# Side-chain replacements in a nanobody designed against arsenate reductase

The target was arsenate reductase from *Pseudidiomarina*.

Target sequence: MVVNTSQPILYGIPNCDTVKKAERWLNQHGIAYSFHDIRKQPLSKEQWQALVTLVGSEAIINKRSTSWRGLSESEQQLASSEAVVNLLQLHPTLMKRPLVTPIAATKPETFVIGFKEAVWAQEFQTA

Starting nanobody, numbered sequentially along the chain: QVQLVESGGGLVQAGGSLRLSCVVSGSISSSYIMGWYRQAPGKQRELVAAINSGGKIEYVDSVKGRFTISKDNAKKTVYLQMNSLKPEDTADYFCNLVILTNPMAFVWGQGTQVTVSS

The predicted pose of the binder on its target:
């Protein structure tokens, strides 16, 4: 098979408290993962488009971030998928953190976003 | 080893329709996104439509209501039905596959030209 890695990738920023909580949870549950630092290794427009398509334009944006509060009213409309991708390229901290994908190849939902222990327990255990 | 082959492009009058097909060779066992991008002369390649392995769909605003993306998993084929075509839809259309691995894997087709005449 062309794609032979199903190991989760955690997209985030290393010193974010929510990301640290998520990493501890993954470690406690024996889940191996790769960390992708979205500031040190900026995603291309096409990589952001892939994540936006996976998660959804509204769902991927953290409206409680400092970066959100700094946007103009027109930018905050999230008028299109392209507008969201452009915002994420300029302000990667607008992404809800962490985003973890893939989870399992057999599940129709292949990601979790933002750390919520009950949600993560359900998604990683494949009921 | 995964390859994408597009077909269905051509010359069509404004208001007409075309159906693009993209056949995937090889097997994918991870989460993926398939889509159609287009590139007009002098412009950057832009997303037209995308569909993920779970069936979630995105369109660029300029094609909503006119274009429909769909897939046939048994035939490993993704389609773009393009209705009510406009001259501004003239572009090379590329099938794209994103495999959600680390790093992400991108596979592109060779493209199929769509020309919409007025």
């Amino acid at each position: 098979m062309v794609v032979n890695t199903s190991q989760p990738i955690l997209y985030g920023i290393p010193n974010c408290d929510t990301v640290k909580k998520a990493e501890r949870w993954l470690n406690q549950h024996g889940i191996a993962y790769s960390f992708h630092d979205i500031r040190k290794q900026p995603l291309s427009k096409e990589q952001w488009q892939a994540l936006v398509t996976l998660v959804g334009s509204e769902a991927i944006i953290n409206k409680r971030s400092t970066s959100w509060r700094g946007l103009s009213e027109s930018e905050q409309q999230l008028a299109s998928s392209e507008a969201v991708v452009n915002l994420l390229q300029l302000h990667p901290t607008l992404m809800k953190r962490p985003l973890v994908t893939p989870i399992a190849a057999t599940k129709p939902e292949t990601f979790v976003i933002g750390f919520k222990e009950a949600v993560w327990a359900q998604e990683f255990q494949t009921a | 080893q995964v390859q994408l082959v597009e077909s269905g492009g051509g010359l069509v009058q404004a208001g007409g329709s075309l159906r693009l097909s993209c056949v995937v060779s090889g097997s994918i066992s991870s989460s993926y996104i398939m889509g159609w991008y287009r590139q007009a002369p002098g412009k950057q390649r832009e997303l037209v439509a995308a569909i993920n392995s779970g069936g979630k769909i995105e369109y660029v605003d300029s094609v909503k209501g006119r274009f429909t993306i769909s897939k046939d998993n048994a035939k490993k084929t993704v389609y773009l039905q393009m209705n009510s075509l406009k001259p501004e839809d003239t572009a090379d259309y590329f099938c794209n596959l994103v495999i959600l691995t680390n790093p992400m894997a991108f596979v592109w087709g060779q493209g199929t030209q769509v020309t919409v005449s007025s």

All structures and effects on binding described here were computed rather than measured, and are at best reasonable estimates.

## 1. S53R

The first mutant carried S53R in CDR2 of the binder, where Ser53 had made no consistent contact with the target. With this replacement, predicted binding came out far stronger than for the starting design, and the mutant became the baseline.

Arg53 lay against target Pro108 and Glu109, and further contacts appeared between binder Ile33, Tyr37 and Lys56 and target Gln49, Glu46 and Thr53, respectively. The long side chain probably reached a loop that serine could not, bringing a positive charge near an acidic residue.

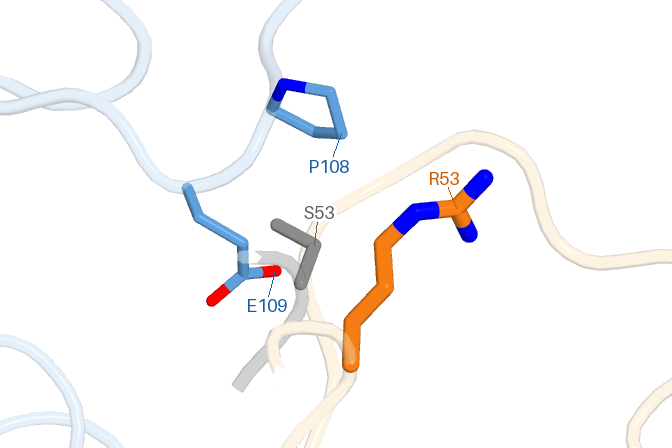
S53R beside target Pro108 and Glu109, with the old side chain in gray, the new one in orange and target residues in blue. These views use one predicted model apiece and draw its polar contacts as dashes; the description keeps to bonds found in a majority of the models.

## 2. K56V

K56V replaced a CDR2 lysine that had rested on target Thr53 and hydrogen-bonded to the backbone of target Leu54. The predicted affinity fell sharply, and Lys56 was kept.

Val56 only grazed Thr53, and the contacts from binder Ile33 to target Gln49 and from binder Tyr37 to target Glu46 disappeared, although others formed. Valine presumably lacked both the reach and the side-chain donor needed to engage the backbone near the end of this target helix.

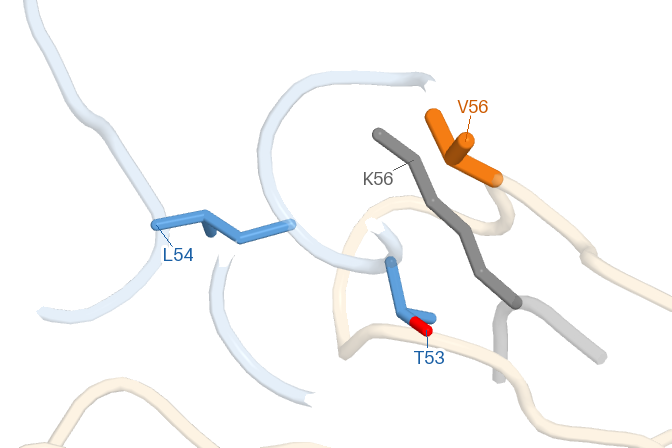
K56V with target Thr53 and Leu54.

## 3. S30L and R53N

This mutant combined S30L, at a CDR1 serine that had brushed target Thr5 and Pro108, with R53N, at the arginine lying against target Pro108 and Glu109. It was expected to bind less avidly than the baseline and was set aside.

Leu30 settled against target Val3 and Thr5, while Asn53 kept the contact with Glu109 but lost Pro108. Giving up the length and charge of arginine was a plausible cause, although the two replacements were not separated.

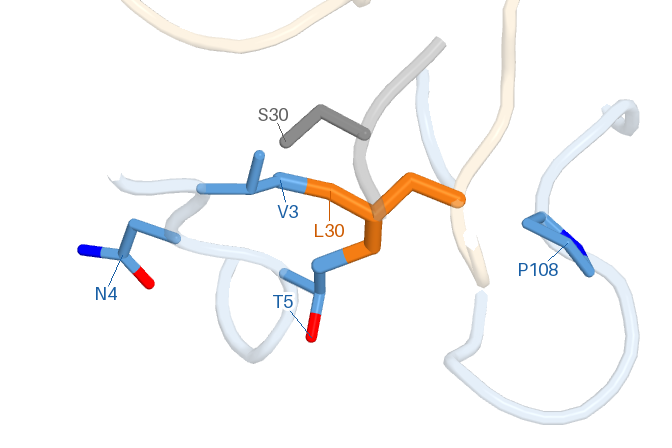
S30L with target Val3, Asn4, Thr5 and Pro108.

## 4. I33V

I33V shortened a CDR1 side chain that had contacted Gln49, Ala50 and Thr53 on the target helix. The replacement was predicted to be beneficial and entered the baseline.

Val33 retained Ala50 and Thr53 but no longer reached Gln49, and the backbone of binder Met104 gained a hydrogen bond to target Gln47. The smaller hydrophobic residue may have let CDR3 sit more snugly against the helix.

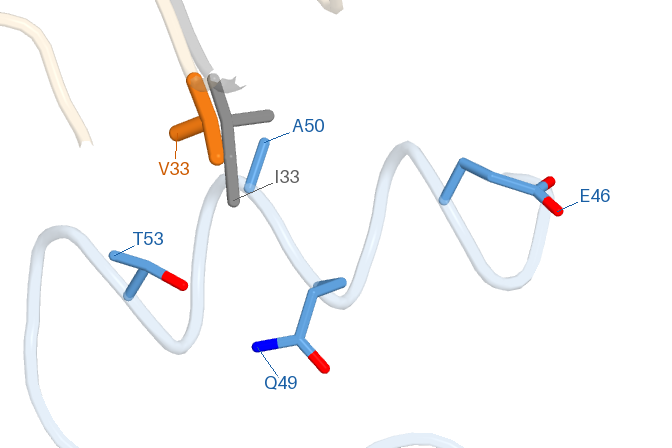
I33V with target Glu46, Gln49, Ala50 and Thr53.

## 5. S30A and E58D

S30A altered the binder serine in glancing contact with target Val3, Thr5 and Pro108, and E58D shortened a CDR2 glutamate that had leaned on target Ser81. Modelled binding with the pair improved, and both were carried forward.

Asp58 stayed against Ser81 and formed hydrogen bonds to target Gln49 and Thr53, whereas Ala30 remained at the margin of the interface. The contacts suggested that the shorter side chain placed its carboxylate better for these polar partners, but neither replacement was tested alone.

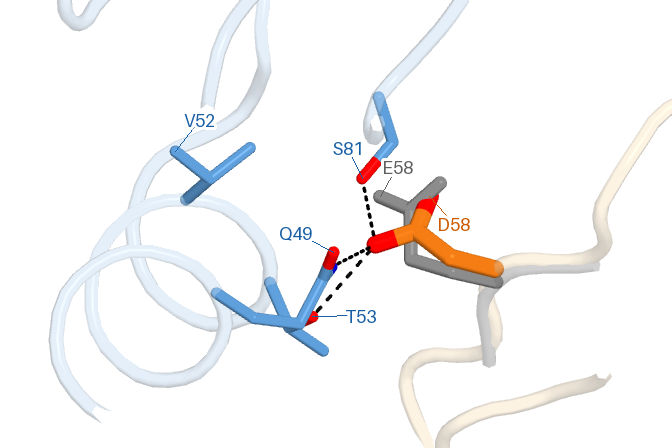
E58D with target Gln49, Val52, Thr53 and Ser81.

## 6. Y32R

Y32R replaced a CDR1 tyrosine that had made only faint contact with target Glu109. Computed binding came out far weaker than for the baseline, so Tyr32 was retained.

Arg32 engaged Glu109 no more closely, despite its complementary charge, and binder Asn52 lost its contacts with target Thr53 and Glu109. These changes did not clearly account for so large an effect; the aromatic ring may have helped to hold the binder loops in shape.

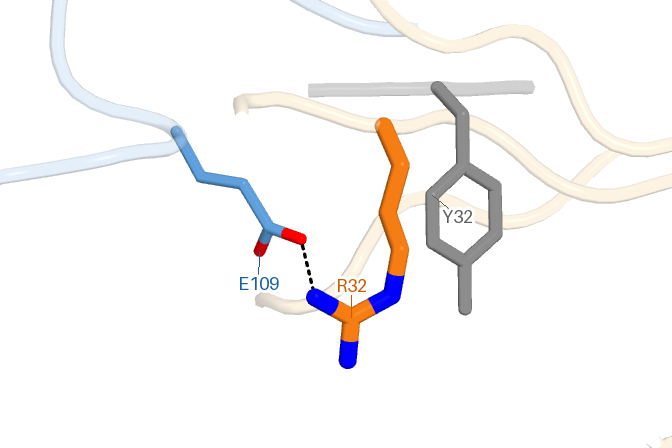
Y32R with target Glu109.

## 7. S29F and A30D

S29F and A30D changed adjacent CDR1 residues. Ser29 had rested on target Thr5, and Ala30 had skimmed target Asn4, Thr5 and Pro108. The predicted affinity fell, and neither replacement was kept.

Phe29 found no stable partner, and Asp30 only brushed Pro108. Binder Ser31 also lost its contact with Pro108 and its hydrogen bond to target Glu109. A bulky ring, or a negative charge near that acidic residue, may have displaced CDR1, but the two effects could not be distinguished.

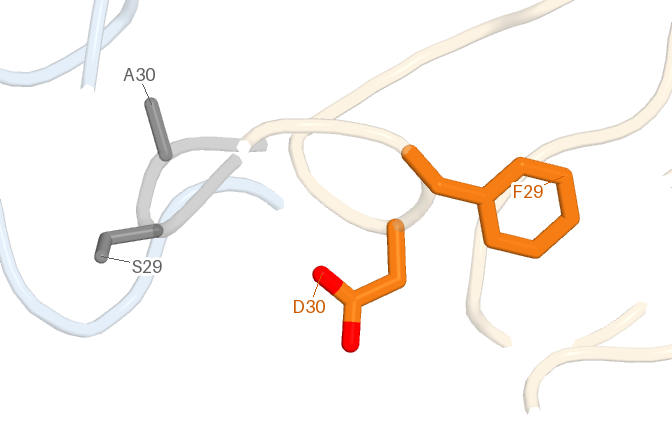
S29F and A30D, with the previous binder superimposed on the new pose and no target residue near enough to draw.

## 8. V33I and N52D

V33I restored isoleucine where binder Val33 had contacted target Ala50, and N52D replaced a CDR2 asparagine that had lain on target Thr53 and hydrogen-bonded to target Glu109. The mutant was expected to bind far less avidly than the baseline and was discarded.

Ile33 contacted Ala50 and Thr53, while Asp52 made only slight contact with target Thr53 and Leu54. Neither Asp52 nor binder Ser31 hydrogen-bonded to Glu109. Isoleucine had already proved less favorable than valine, and repulsion between Asp52 and Glu109 may have added to that cost.

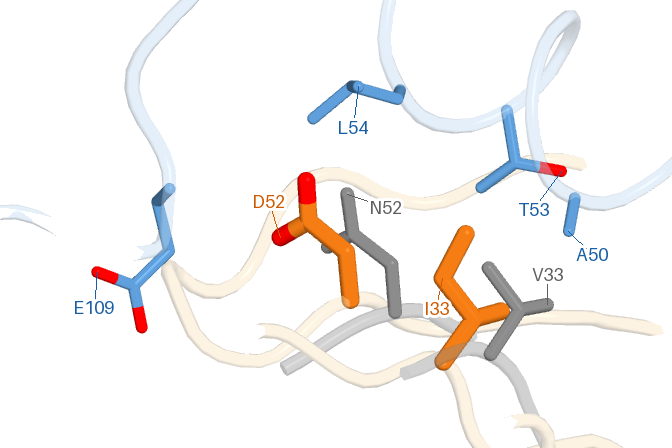
V33I and N52D with target Ala50, Thr53, Leu54 and Glu109.

## 9. I28W and A30H

I28W enlarged a CDR1 residue with no regular target contact, and A30H replaced the alanine that had skimmed target Asn4, Thr5 and Pro108. The pair was predicted to be inconsequential, and the baseline stood.

Trp28 likewise stayed clear of the target. His30 hydrogen-bonded to target Ser6 and the Thr5 backbone and lay against target Pro102, while binder Ser29 left Thr5. The new bonds brought no evident gain, perhaps because polar groups at the rim of an interface are served about as well by water.

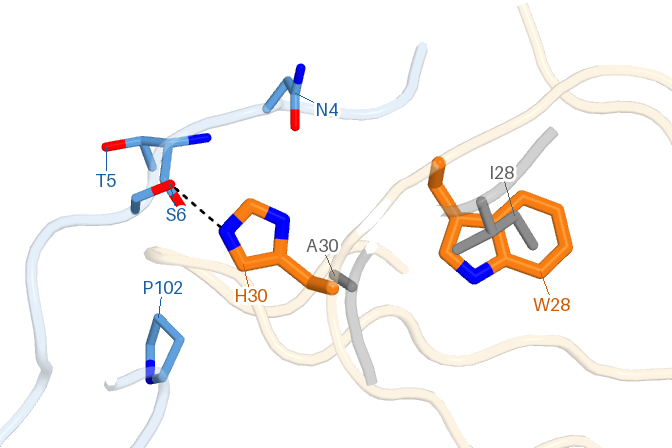
A30H and I28W with target Asn4, Thr5, Ser6 and Pro102, the previous binder being superimposed on the new pose.

## 10. A30L and I99A

A30L altered the same lightly engaged alanine, and I99A truncated a CDR3 isoleucine that had grazed target Val3. Modelled binding worsened, and both replacements were dropped.

Leu30 contacted target Val3 and Thr5, and Ala99 only brushed target Met1. Ile99 may have supported the conformation of CDR3. However, Leu30 had now appeared in two unfavorable double mutants, so it could not be excluded as a cause.

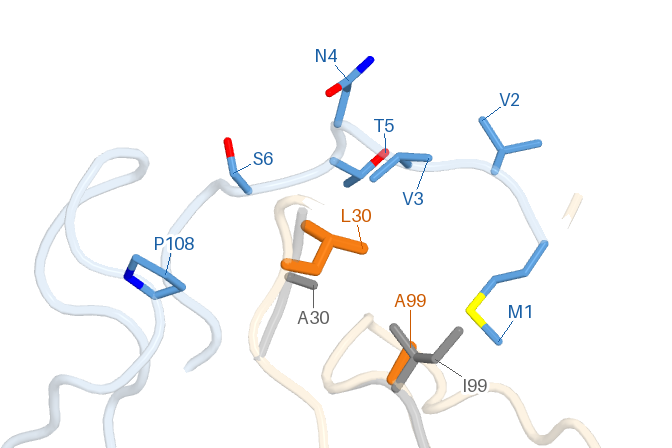
A30L and I99A with target Met1 to Ser6 and Pro108.

## 11. S27F

S27F placed an aromatic ring in CDR1, where Ser27 had been in marginal contact with target Val2. Predicted binding came out about equal to that of the baseline, which was retained.

Phe27 merely grazed target Asn4, and binder Ser29 again left target Thr5. The ring probably buried too little surface to matter.

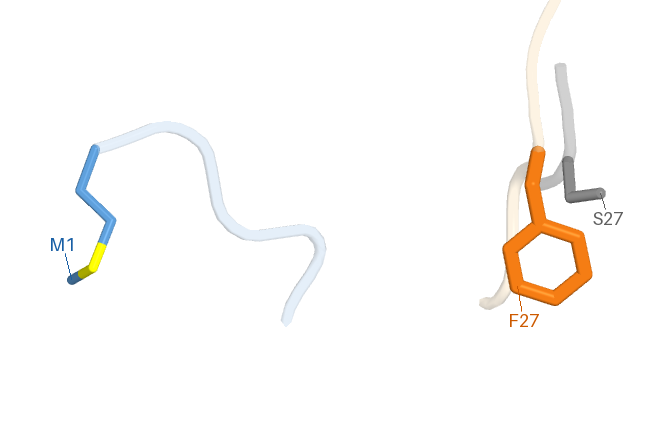
S27F with target Met1.

## 12. S27Y

S27Y put tyrosine in place of the same binder serine, at the fringe of target Val2. The computed affinity stayed about where it was, and Ser27 was kept.

Tyr27 formed a main-chain hydrogen bond with the backbone of target Val2, which also met the binder's own Val2, while the contact between binder Ser29 and target Thr5 was lost. Such exchanges along the target's N-terminus, which may be flexible, appeared to count for little.

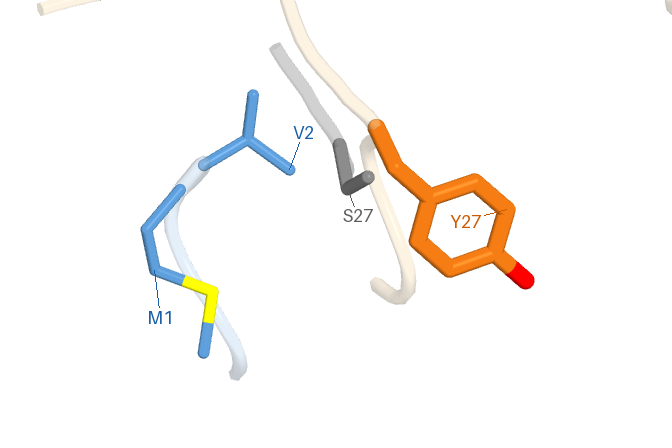
S27Y with target Met1 and Val2.

## 13. K56R and F106L

K56R replaced the CDR2 lysine bonded to the backbone of target Leu54, and F106L replaced a CDR3 phenylalanine that had scarcely reached target Gln47. The mutant was expected to bind more avidly and became the new baseline.

Arg56 preserved the hydrogen bond to Leu54, and Leu106 settled against target Glu46. The new contact suggested that leucine fitted the start of the helix better than the ring, although this mutant alone could not apportion the gain.

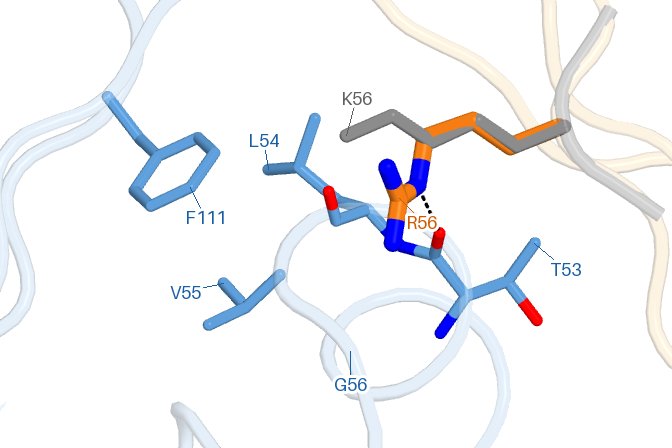
K56R with target Thr53, Leu54, Val55, Gly56 and Phe111.

## 14. V98Y

V98Y enlarged a CDR3 valine seated against target Glu46, Gln47 and Ala50. The replacement was predicted to be detrimental, and Val98 remained.

Tyr98 contacted the same residues, but the interface shifted elsewhere. Binder Ser31 and Asn52 lost their hydrogen bonds to target Glu109, which instead formed a salt bridge with binder Arg53. The ring may have crowded a site that valine already filled, altering how the binder sat on the helix.

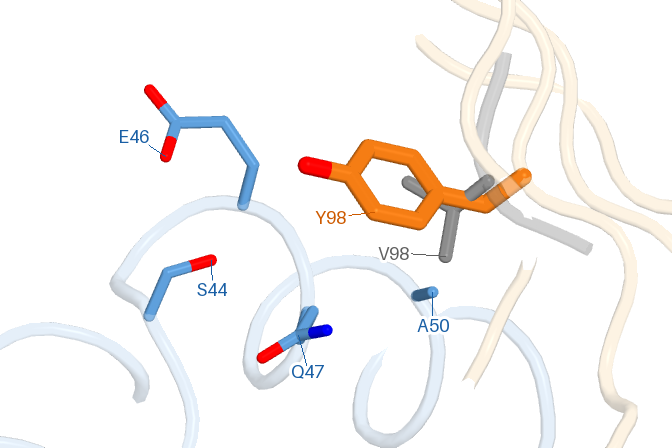
V98Y with target Ser44, Glu46, Gln47 and Ala50.

## 15. L106F

L106F returned phenylalanine to the binder position where leucine had contacted target Glu46, leaving Arg56 in place. Predicted binding worsened, and Leu106 was kept.

Phe106 had no lasting contact with the target, and target Gln47 lost both its contact with binder Val98 and its hydrogen bond to the backbone of binder Met104. This reversal isolated a contribution from Leu106, which probably allowed the neighboring CDR3 residues to approach the helix.

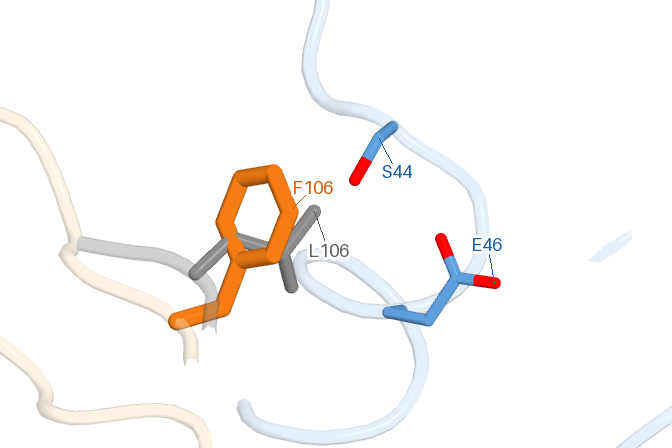
L106F with target Ser44 and Glu46.

## 16. N52S

N52S shortened the CDR2 asparagine that had rested on target Thr53 and bonded to target Glu109. Computed binding came out about equal to that of the baseline, and Asn52 was retained.

Ser52 only grazed Thr53, and the hydrogen bonds to Glu109 from binder positions 31 and 52 were lost. Binder Val33, Ala50 and Asp58 closed in on Thr53, possibly in compensation. Those bonds thus seemed dispensable, suggesting that any penalty from the earlier Asp52 had owed more to its charge.

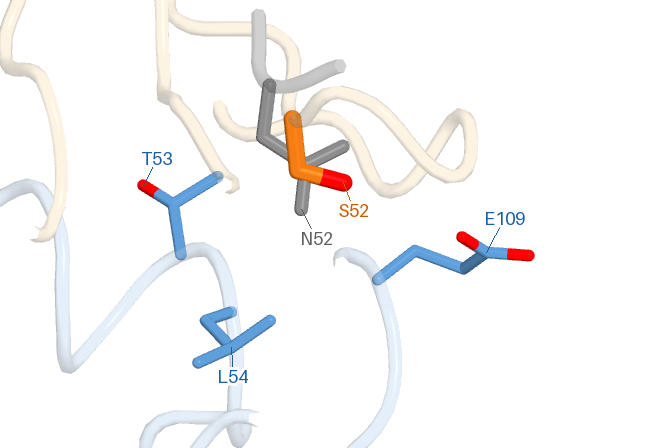
N52S with target Thr53, Leu54 and Glu109.

## 17. M34L

M34L replaced a CDR1 methionine that had no persistent contact with the target. The predicted affinity was essentially unchanged, and Met34 stayed.

Leu34 was equally uninvolved. This position usually points into the nanobody core, where a hydrophobic residue of similar size was presumably tolerated.

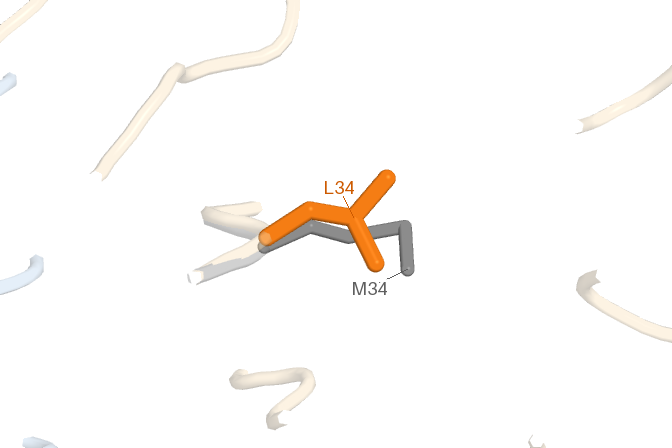
M34L, with no target residue near enough to draw.

## The final design and the preferences of the target

The best design was mutant 13, which carried S30A, I33V, S53R, K56R, E58D and F106L. It was predicted to bind far more strongly than the starting nanobody, and its interface was modelled with confidence.

Final sequence: QVQLVESGGGLVQAGGSLRLSCVVSGSISASYVMGWYRQAPGKQRELVAAINRGGRIDYVDSVKGRFTISKDNAKKTVYLQMNSLKPEDTADYFCNLVILTNPMALVWGQGTQVTVSS

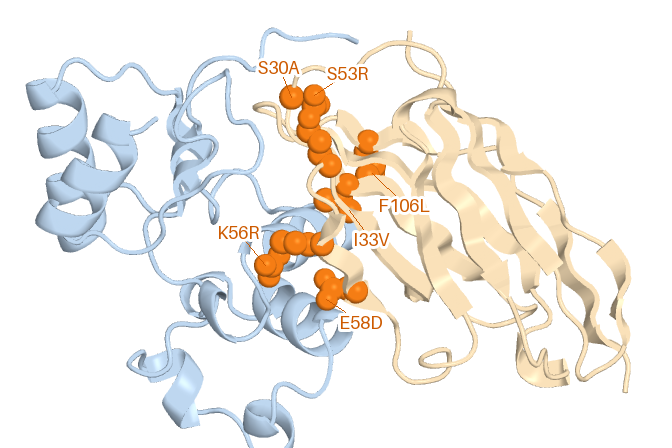
The final complex, with the target in pale blue, the binder in pale orange and the side chains that differ from the start as orange spheres.

The modelled interface centered on the target helix from Glu46 to Val55. Against it, the predictions favored compact aliphatic residues in the binder: valine over isoleucine at 33, valine over tyrosine at 98, and leucine over phenylalanine at 106. They also favored a long hydrogen-bond donor, lysine or arginine, at 56. Asp58, adopted together with Ala30, supplied hydrogen bonds to target Gln49 and Thr53, and arginine was preferred at binder position 53, facing target Pro108 and Glu109. Binder Asn102 bonded to the target strand from Ser34 to His36, and binder Met104 lay among target Tyr11, Leu43, Gln47 and Leu51, but neither was varied.

The predictions disfavored valine at binder position 56, arginine in place of Tyr32 and added bulk against the helix. Aspartate at 30 or 52, near the target's Glu109 loop, was also suspect, though seen only in double mutants. Larger residues at binder positions 27 to 30 brought no predicted gain, even when they made new contacts with the target's N-terminal segment.